Trying substitutions in a nanobody against a DUF2203 protein

The target was a DUF2203 domain-containing protein from Terriglobia, possibly a single domain of it, and the binder was a nanobody of 112 residues.

Target sequence: MPRYFNLLEAEKLLPEVERLLRALIQAKEDYEANEAELSQINQRIALAGGMTPPRERIGQLRNRKDAAGRVLKTAFDQVREIGCQVKDLDTGLIDFPTLYRGKEVYLCWKLGENGIGYWHHVEDGFRGRRPIDSEFLANHRGEE

Starting nanobody: EVQLVESGGGLVQAGGSLRLSCVASGITSDLDAMAWYRQPPGNERDWVATIILKFAMYADSVKGRFTVSRDNAKNTLYLQMNSLEPEDTATYYCWDYDRKIWGQGTLVTVSS

A model of the two together, with the target as the first chain:
């Protein structure tokens, strides 16, 4: 069942969402770093005409990559279970569904911003976000 | 009700290419977190690739040969398979992490 947030509810959840989002982004970076090193090792082996593979190092990198992948999947699932949407893993963009004048819109937060200061129509996205003002606050609501 | 339907499987010679599609019907939101799995004949289902938003991860056995992608406007997940080998022979399934549903599968047979 879809969940709608008012601003106060979303603000209360933001510390947990931020923690999960930072874990998600860190896991993505960890995955990329281990994969890049594995790629470099494979390239050196190919160029060296069949040098003995560093099996222990490859095993360690593969294990760390796989662990990072699991953390990434878990953190993504946990953010979605709260009821908000991750929209960009590189910049850390989060949307919370809310109702404005009876229609679904999104409270918009980007990693590093102090609190939730913006909203946007579904079709507008981050680039079309608007400052939260008194008119919005008077006409938006979450679930009961 | 949400359903996933795979297509694009078939018989292909080693070294060839196939593109699999997984079309989602009945969905009300994007396909943000999706995966491909495969089940070789007589074996368990193995993870192939995962895509979360724009970020893709691959099993070591397919990295560099397979590419997962998604078109949310068409509610479709893709798997581009290049340089196919006989060990890629399997029934391929798509998986939706958010909705926790499987597709019906599409058979890929790679002959030598």
């Amino acid at each position: 069942m879809p969940r709608y947030f008012n601003l106060l509810e979303a603000e209360k959840l933001l510390p947990e969402v931020e923690r999960l989002l930072r874990a998600l982004i860190q896991a993505k970076e960890d995955y990329e770093a281990n994969e890049a090193e594995l790629s470099q090792i494979n390239q050196r082996i190919a160029l060296a005409g069949g040098m003995t593979p560093p099996r222990e190092r490859i095993g360690q990198l593969r294990n760390r990559k796989d662990a990072a992948g699991r953390v990434l999947k878990t953190a993504f699932d946990q953010v979605r279970e709260i009821g908000c949407q991750v929209k960009d893993l590189d910049t850390g963009l989060i949307d919370f569904p809310t109702l404005y004048r009876g229609k679904e819109v999104y409270l918009c937060w980007k990693l590093g911003e102090n609190g939730i200061g913006y909203w946007h129509h579904v079709e507008d996205g981050f680039r079309g976000r608007r400052p939260i003002d008194s008119e919005f606050l008077a006409n938006h609501r979450g679930e009961e | 009700e949400v359903q996933l339907v795979e297509s694009g499987g078939g018989l292909v010679q080693a070294g060839g290419s196939l593109r699999l599609s997984c079309v989602a019907s009945g969905i009300t939101s994007d396909l943000d977190a999706m995966a491909w799995y495969r089940q070789p004949p007589g074996n368990e289902r193995d993870w192939v690739a995962t895509i979360i938003l724009k970020f893709a991860m691959y099993a070591d056995s397919v990295k560099g040969r397979f590419t997962v992608s998604r078109d949310n406007a068409k509610n479709t997940l893709y798997l581009q398979m290049n340089s196919l080998e006989p060990e890629d022979t399997a029934t391929y399934y798509c998986w939706d992490y958010d909705r926790k549903i499987w597709g019906q599968g599409t058979l890929v047979t790679v002959s030598s």

Residues are numbered sequentially along each chain, without an antibody numbering scheme. The site on the target was mostly helical, with Y31, L72 and F76 among charged residues such as E35, K65, K73, D77 and R80, and it extended to a strand and loop running from Q85 to L89.

All structures and outcomes here were predicted by computer, and none was checked by experiment. Each trial altered the incumbent, the best design up to that point, and was compared with it.

Trial 1 made the substitution D30N in the binder's CDR1, where the aspartate had no steady contact with the target. With D30N in place, predicted binding stayed about level. The asparagine only grazed target K87, while binder L53 lost touch with target L89. The charge at this peripheral position seemed to matter little, and the incumbent stayed.

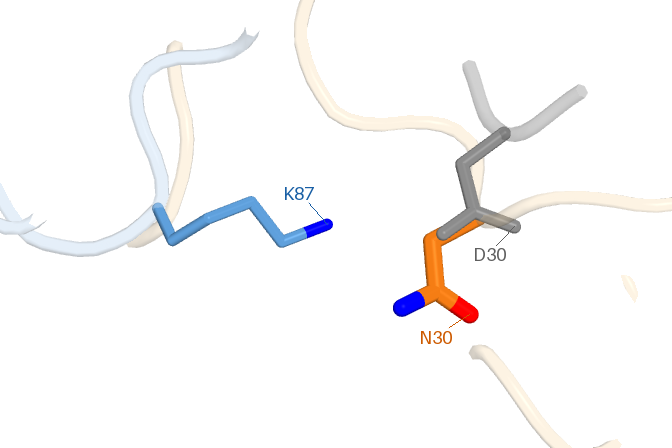
D30N beside target K87, with the old side chain in gray, the new one in orange and the target in blue. Only one of the repeated predictions is pictured each time, with dashes for its possible hydrogen bonds; the text goes by what most predictions agree on, which may be fewer bonds.

Trial 2 paired L31I in CDR1 with R99N in CDR3, replacing two residues that had no lasting hold on the target. With both, the complex was expected to be about as stable as before. Neither new side chain engaged the target either, which probably explains the indifference. The pair was dropped.

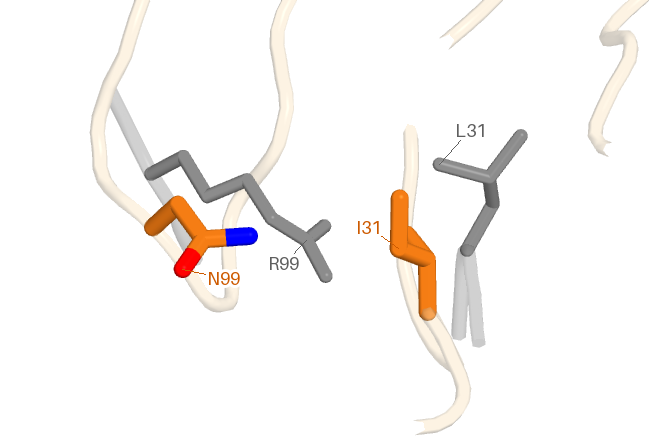
L31I and R99N, with no target residue near enough to draw.

Trial 3 introduced A33Y in CDR1, where the alanine lay against target F76. The predicted effect on affinity was strongly detrimental. The variant could not be placed on the target with confidence, and it was discarded. A space that suited a methyl group may have had no room for a phenol ring.

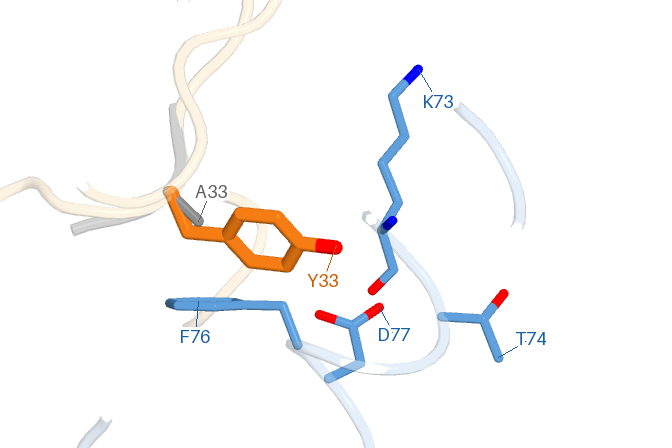
A33Y laid onto the incumbent's pose, near target K73, T74, F76 and D77.

Trial 4 combined L53F and F55R in CDR2. The leucine had nestled against target F76, V86, K87 and L89, and the phenylalanine against target K28, Y31, E32 and L72. With these substitutions, computed binding fell sharply. No reliable pose emerged, and the incumbent stood. Extra bulk at 53 or a charge beside target L72 could each have been responsible.

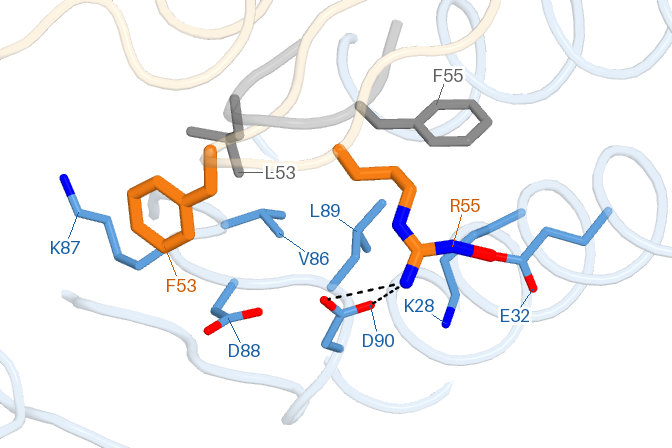
L53F and F55R, with target K28, E32 and V86 through D90.

Trial 5 tested F55L alone, replacing the ring that touched target K28, Y31, E32 and L72. The modelled complex became less stable. Leucine kept the other contacts but no longer reached Y31. Elsewhere, binder W47 met target K73 and binder K100 paired with target D77, but the salt bridge from binder D32 to target R80 disappeared. In this background the losses apparently outweighed the gains, and F55 stayed.

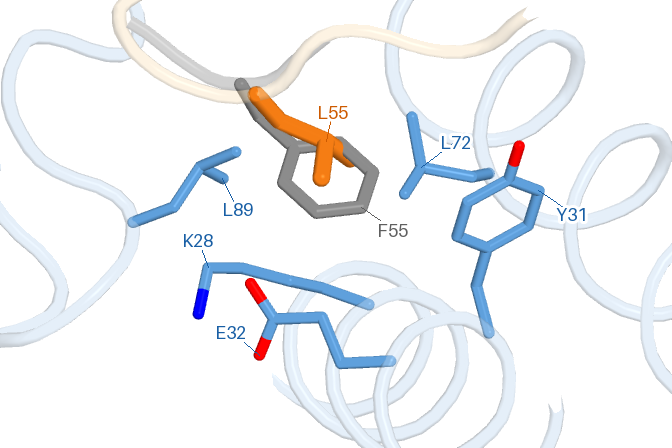
F55L among target K28, Y31, E32, L72 and L89.

Trial 6 made Y97T in CDR3, where the tyrosine just brushed target K73. The expected effect on affinity was beneficial, and the variant became the incumbent. Threonine made only a glancing contact with target D77, too little to explain the gain. Perhaps a smaller polar residue sat more comfortably beside this charged stretch of helix.

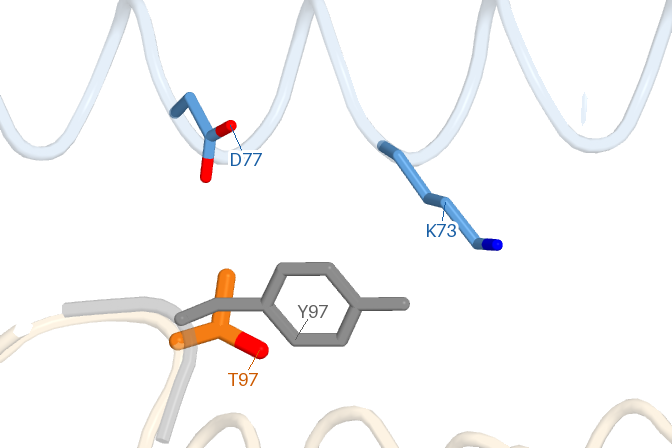
Y97T near target K73 and D77.

Trial 7 tried M57F in CDR2, whose methionine rested on target Y31 and K73. With M57F in place, predicted binding dropped steeply. There was no dependable pose to inspect, and the methionine was retained. Its flexible chain may have fitted a gap that a rigid ring could not.

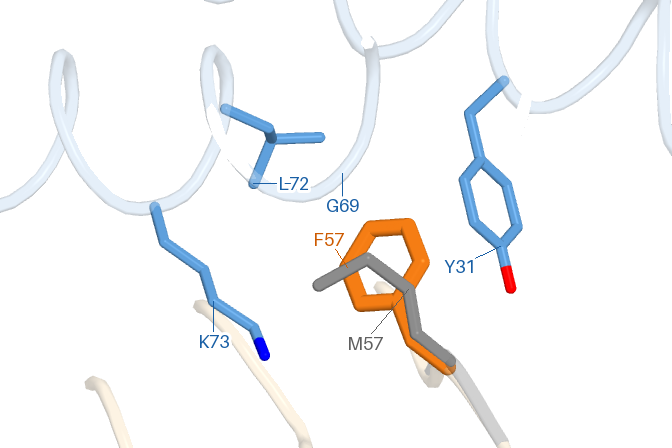
M57F laid onto the incumbent's pose, near target Y31, G69, L72 and K73.

Trial 8 brought together L53P and Y58F in CDR2. The leucine contacted target F76 and V86 through L89, whereas the tyrosine hardly reached target Y31. The resulting complex was predicted to be much less stable and was set aside. Proline held on to K87 alone, and binder I52 parted from target K73. A backbone hydrogen bond between binder F58 and target Y31 did not compensate. Lost nonpolar packing at 53 was the likelier cause, though it was not isolated.

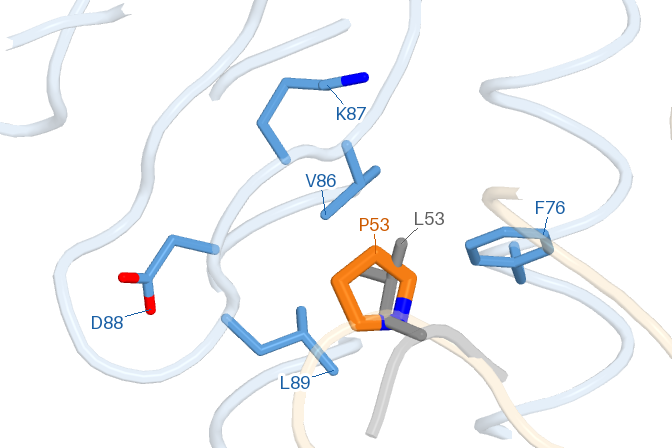
L53P beside target F76, V86, K87, D88 and L89.

Trial 9 reversed a charge in CDR3 with D98R. The aspartate had leaned on target R80 and formed a salt bridge with it. The computed effect on affinity was favorable, and R98 joined T97 in the incumbent. The arginine still lay against R80, now with like charges close together. Arginines can stack their flat ends, but these contacts did not explain why that would beat a salt bridge.

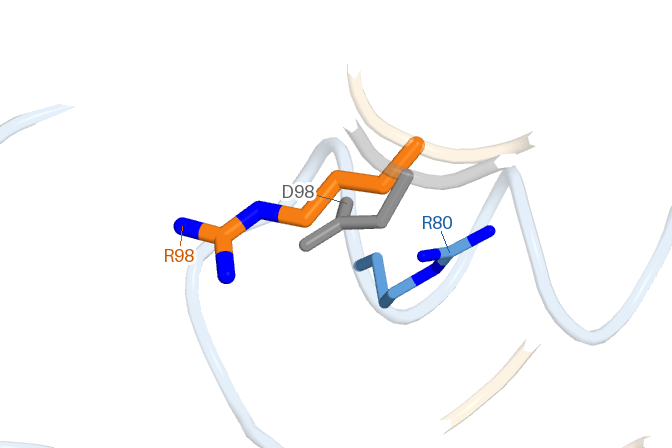
D98R next to target R80.

Trial 10 removed a CDR2 side chain with L53G, at a leucine then touching target F76, V86, D88 and L89. With glycine there, modelled binding fell a long way. The position lost all steady contact, and a new salt bridge from binder D30 to target K87 did not make up for it. This single substitution suggested that burying the leucine was central to the interface, although glycine may also have loosened the loop. The incumbent was unchanged.

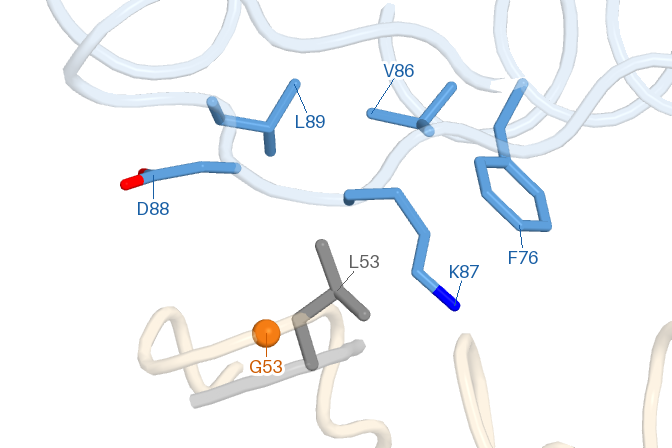
L53G facing target F76, V86, K87, D88 and L89.

Trial 11 combined L53R, at the leucine that met target F76, V86, D88 and L89, with R98E, at the arginine lying on target R80. The complex was expected to be far less stable, and neither substitution was kept. Binder R53 touched F76 and K87 and hydrogen bonded to the target backbone at V86 and K87, but brought its positive charge close to that lysine. Binder E98 formed a salt bridge with R80. These polar bonds probably could not replace the leucine's fit, though undoing the gain at 98 may also have contributed.

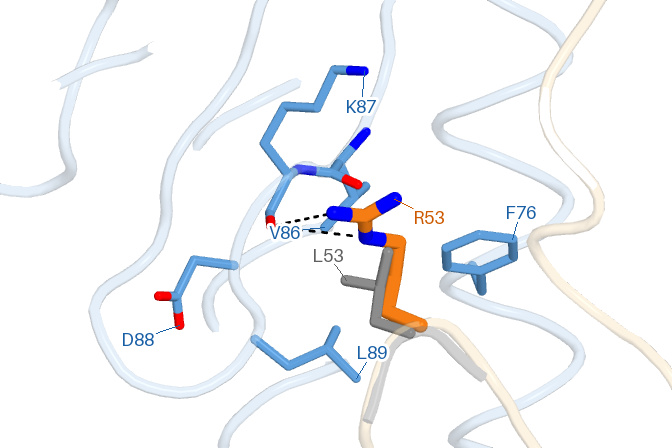
L53R against target F76, V86, K87, D88 and L89.

Trial 12 joined F55L in CDR2 to T97D in CDR3. The phenylalanine touched target K28, Y31, E32 and L72, and the threonine by now hydrogen bonded to target R80. The predicted effect on affinity was beneficial, so both entered the incumbent. Binder D97 formed salt bridges with target K73 and R80, despite sitting near target D77, while binder L55 again gave up Y31. Binder T50 and I52 lost contact with K73, I52 also left L72, and binder K100 approached the like charges of K73 and R80. Since F55L alone had been unfavorable, the aspartate plausibly drove the gain, but it was never tested alone and the background had changed.

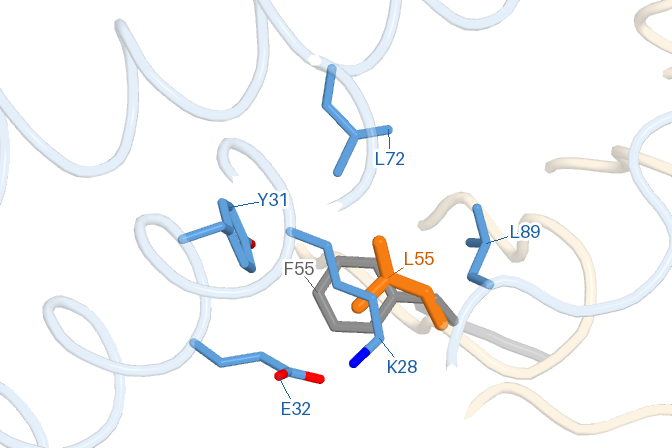
F55L with target K28, Y31, E32, L72 and L89 around it.

Trial 13 made Y58M in CDR2, where the tyrosine skimmed target Y31. With Y58M in place, computed binding fell, and the tyrosine stayed. Methionine touched Y31 just as lightly. Binder I52 and L53 regained target L72 and F76 respectively, but L53 lost target K87 and binder D32 lost its salt bridge to target R80. The cost therefore appeared to be indirect.

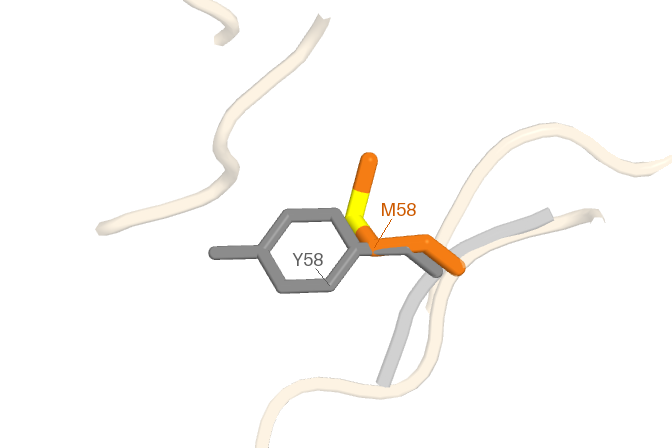
Y58M, with no target residue within drawing range.

Trial 14 paired D32N in CDR1 with L53H in CDR2. The aspartate lay on target F76 and bridged to target R80, and the leucine covered target V86 through L89. The modelled complex was much less stable and was rejected. No pose could be trusted. Neutralizing the aspartate and making position 53 more polar could both have hurt, in unknown proportions.

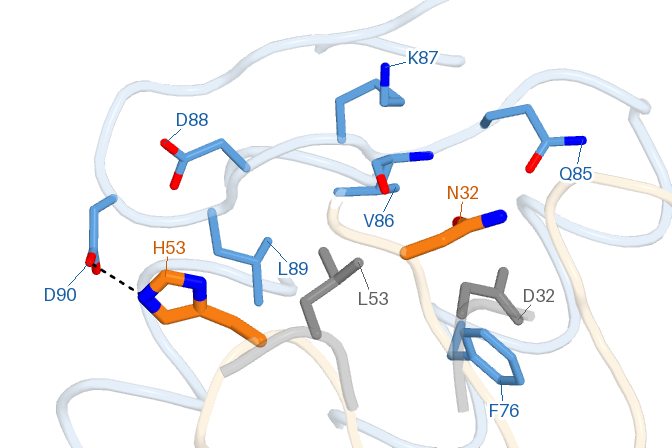
D32N and L53H, with target F76 and Q85 through D90.

Trial 15 combined M57K in CDR2 with R98D in CDR3, whose original side chains rested on target Y31 and R80 respectively. The expected effect on affinity was severely detrimental, and the incumbent held. Lysine still touched Y31 and aspartate bridged to R80, but the nanobody shifted. Despite some new contacts, the salt bridges from binder D32 to target R80 and from binder D60 to target K65 broke. The shift may have been costly, but it could not be assigned to either substitution.

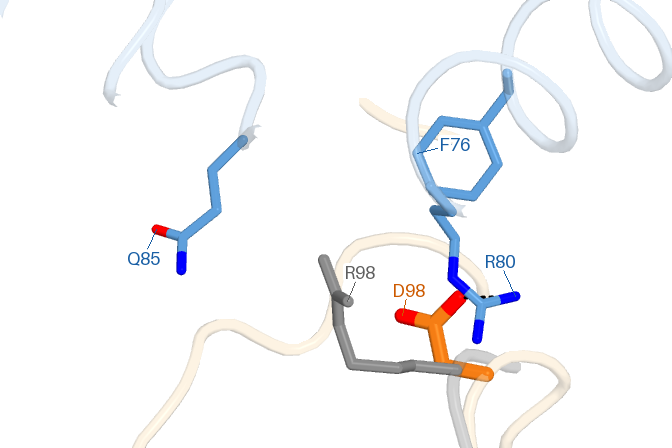
R98D near target F76, R80 and Q85.

Trial 16 altered CDR1 with D30E and D32F. Binder D30 grazed target Q85, while binder D32 touched target F76 and paired with target R80. With both substitutions, predicted binding declined sharply, and they were abandoned. Glutamate settled against Q85, but phenylalanine scarcely met F76 and could form no salt bridge. Losing the charge at 32 was the more likely culprit, though unproven.

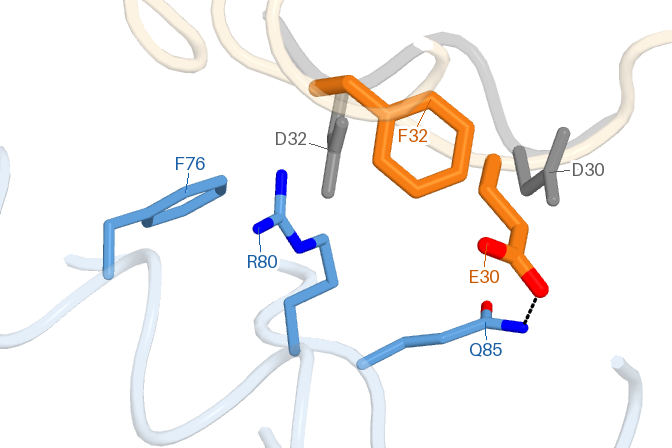
D30E and D32F beside target F76, R80 and Q85.

Trial 17 tried Y58S at the CDR2 tyrosine that lightly touched target Y31. The complex was computed to be about as stable as before, leaving the incumbent in place. Serine kept the same faint contact, which suggested that the ring contributed little directly.

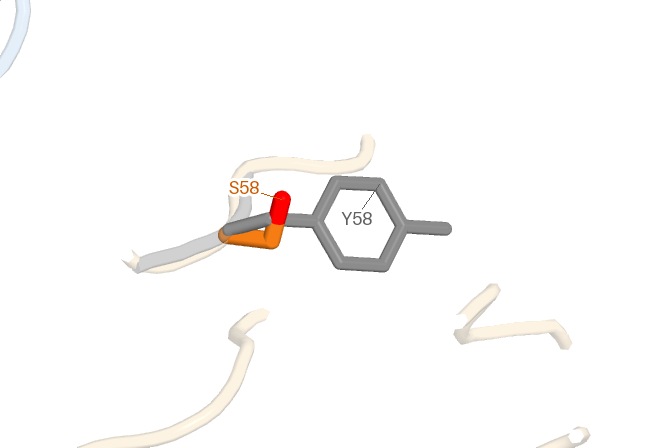
Y58S, with no target residue close enough to show.

Trial 18 placed Y58P at the same tyrosine on the fringe of target Y31. Essentially no effect on affinity was predicted, and it was not adopted. Proline also brushed Y31, although binder L55 lost target K28. The position seemed fairly tolerant, and its own contacts did not explain why methionine had fared worse.

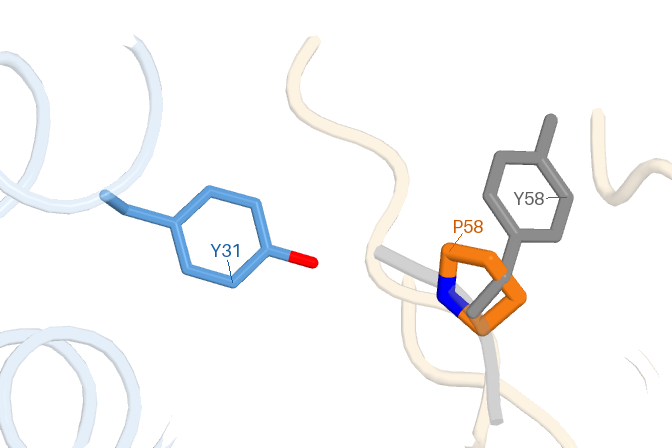
Y58P near target Y31.

The best design overall came from trial 12. Relative to the start it carried F55L, Y97D and D98R, and it was predicted to bind far better, with a confidently modelled interface.

Final nanobody: EVQLVESGGGLVQAGGSLRLSCVASGITSDLDAMAWYRQPPGNERDWVATIILKLAMYADSVKGRFTVSRDNAKNTLYLQMNSLEPEDTATYYCWDDRRKIWGQGTLVTVSS

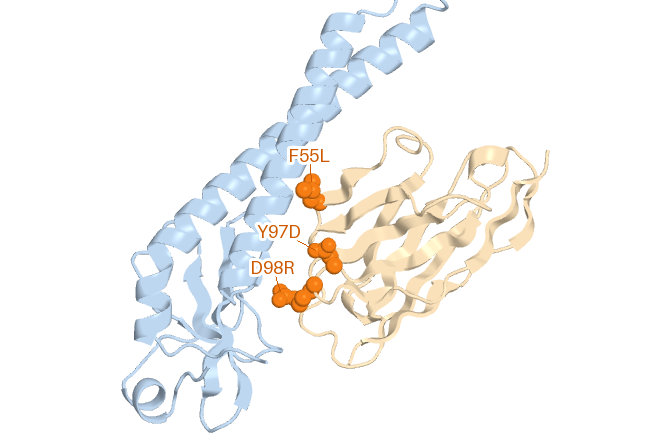
The final complex, with the target in pale blue, the binder in pale orange and the side chains that differ from the start as orange spheres.

For this target, the predictions favored close nonpolar packing bordered by well-placed charges. Binder position 53 did best as leucine against target V86 through L89, and every variant that replaced it fared far worse. Target F76 was covered by binder I52 and a small A33, and target Y31 by a flexible M57. Leucine served at binder position 55, against target K28, E32 and L72, but was favored only in the company of D97.

Among the charges, the predictions favored binder aspartates at 32 and 97, facing target R80 and, for D97, K73 too. Binder framework residues D60 and K63 paired with target K65 and E35, though neither was varied. At binder position 98, arginine was preferred to aspartate despite the neighboring target R80, so charge matching alone was an unreliable guide. The predictions argued against aromatic rings at binder positions 33 and 57, against replacing L53 and, less firmly, against removing the charge of D32, while the substitutions tried at 30, 31, 58 and 99 offered no gain.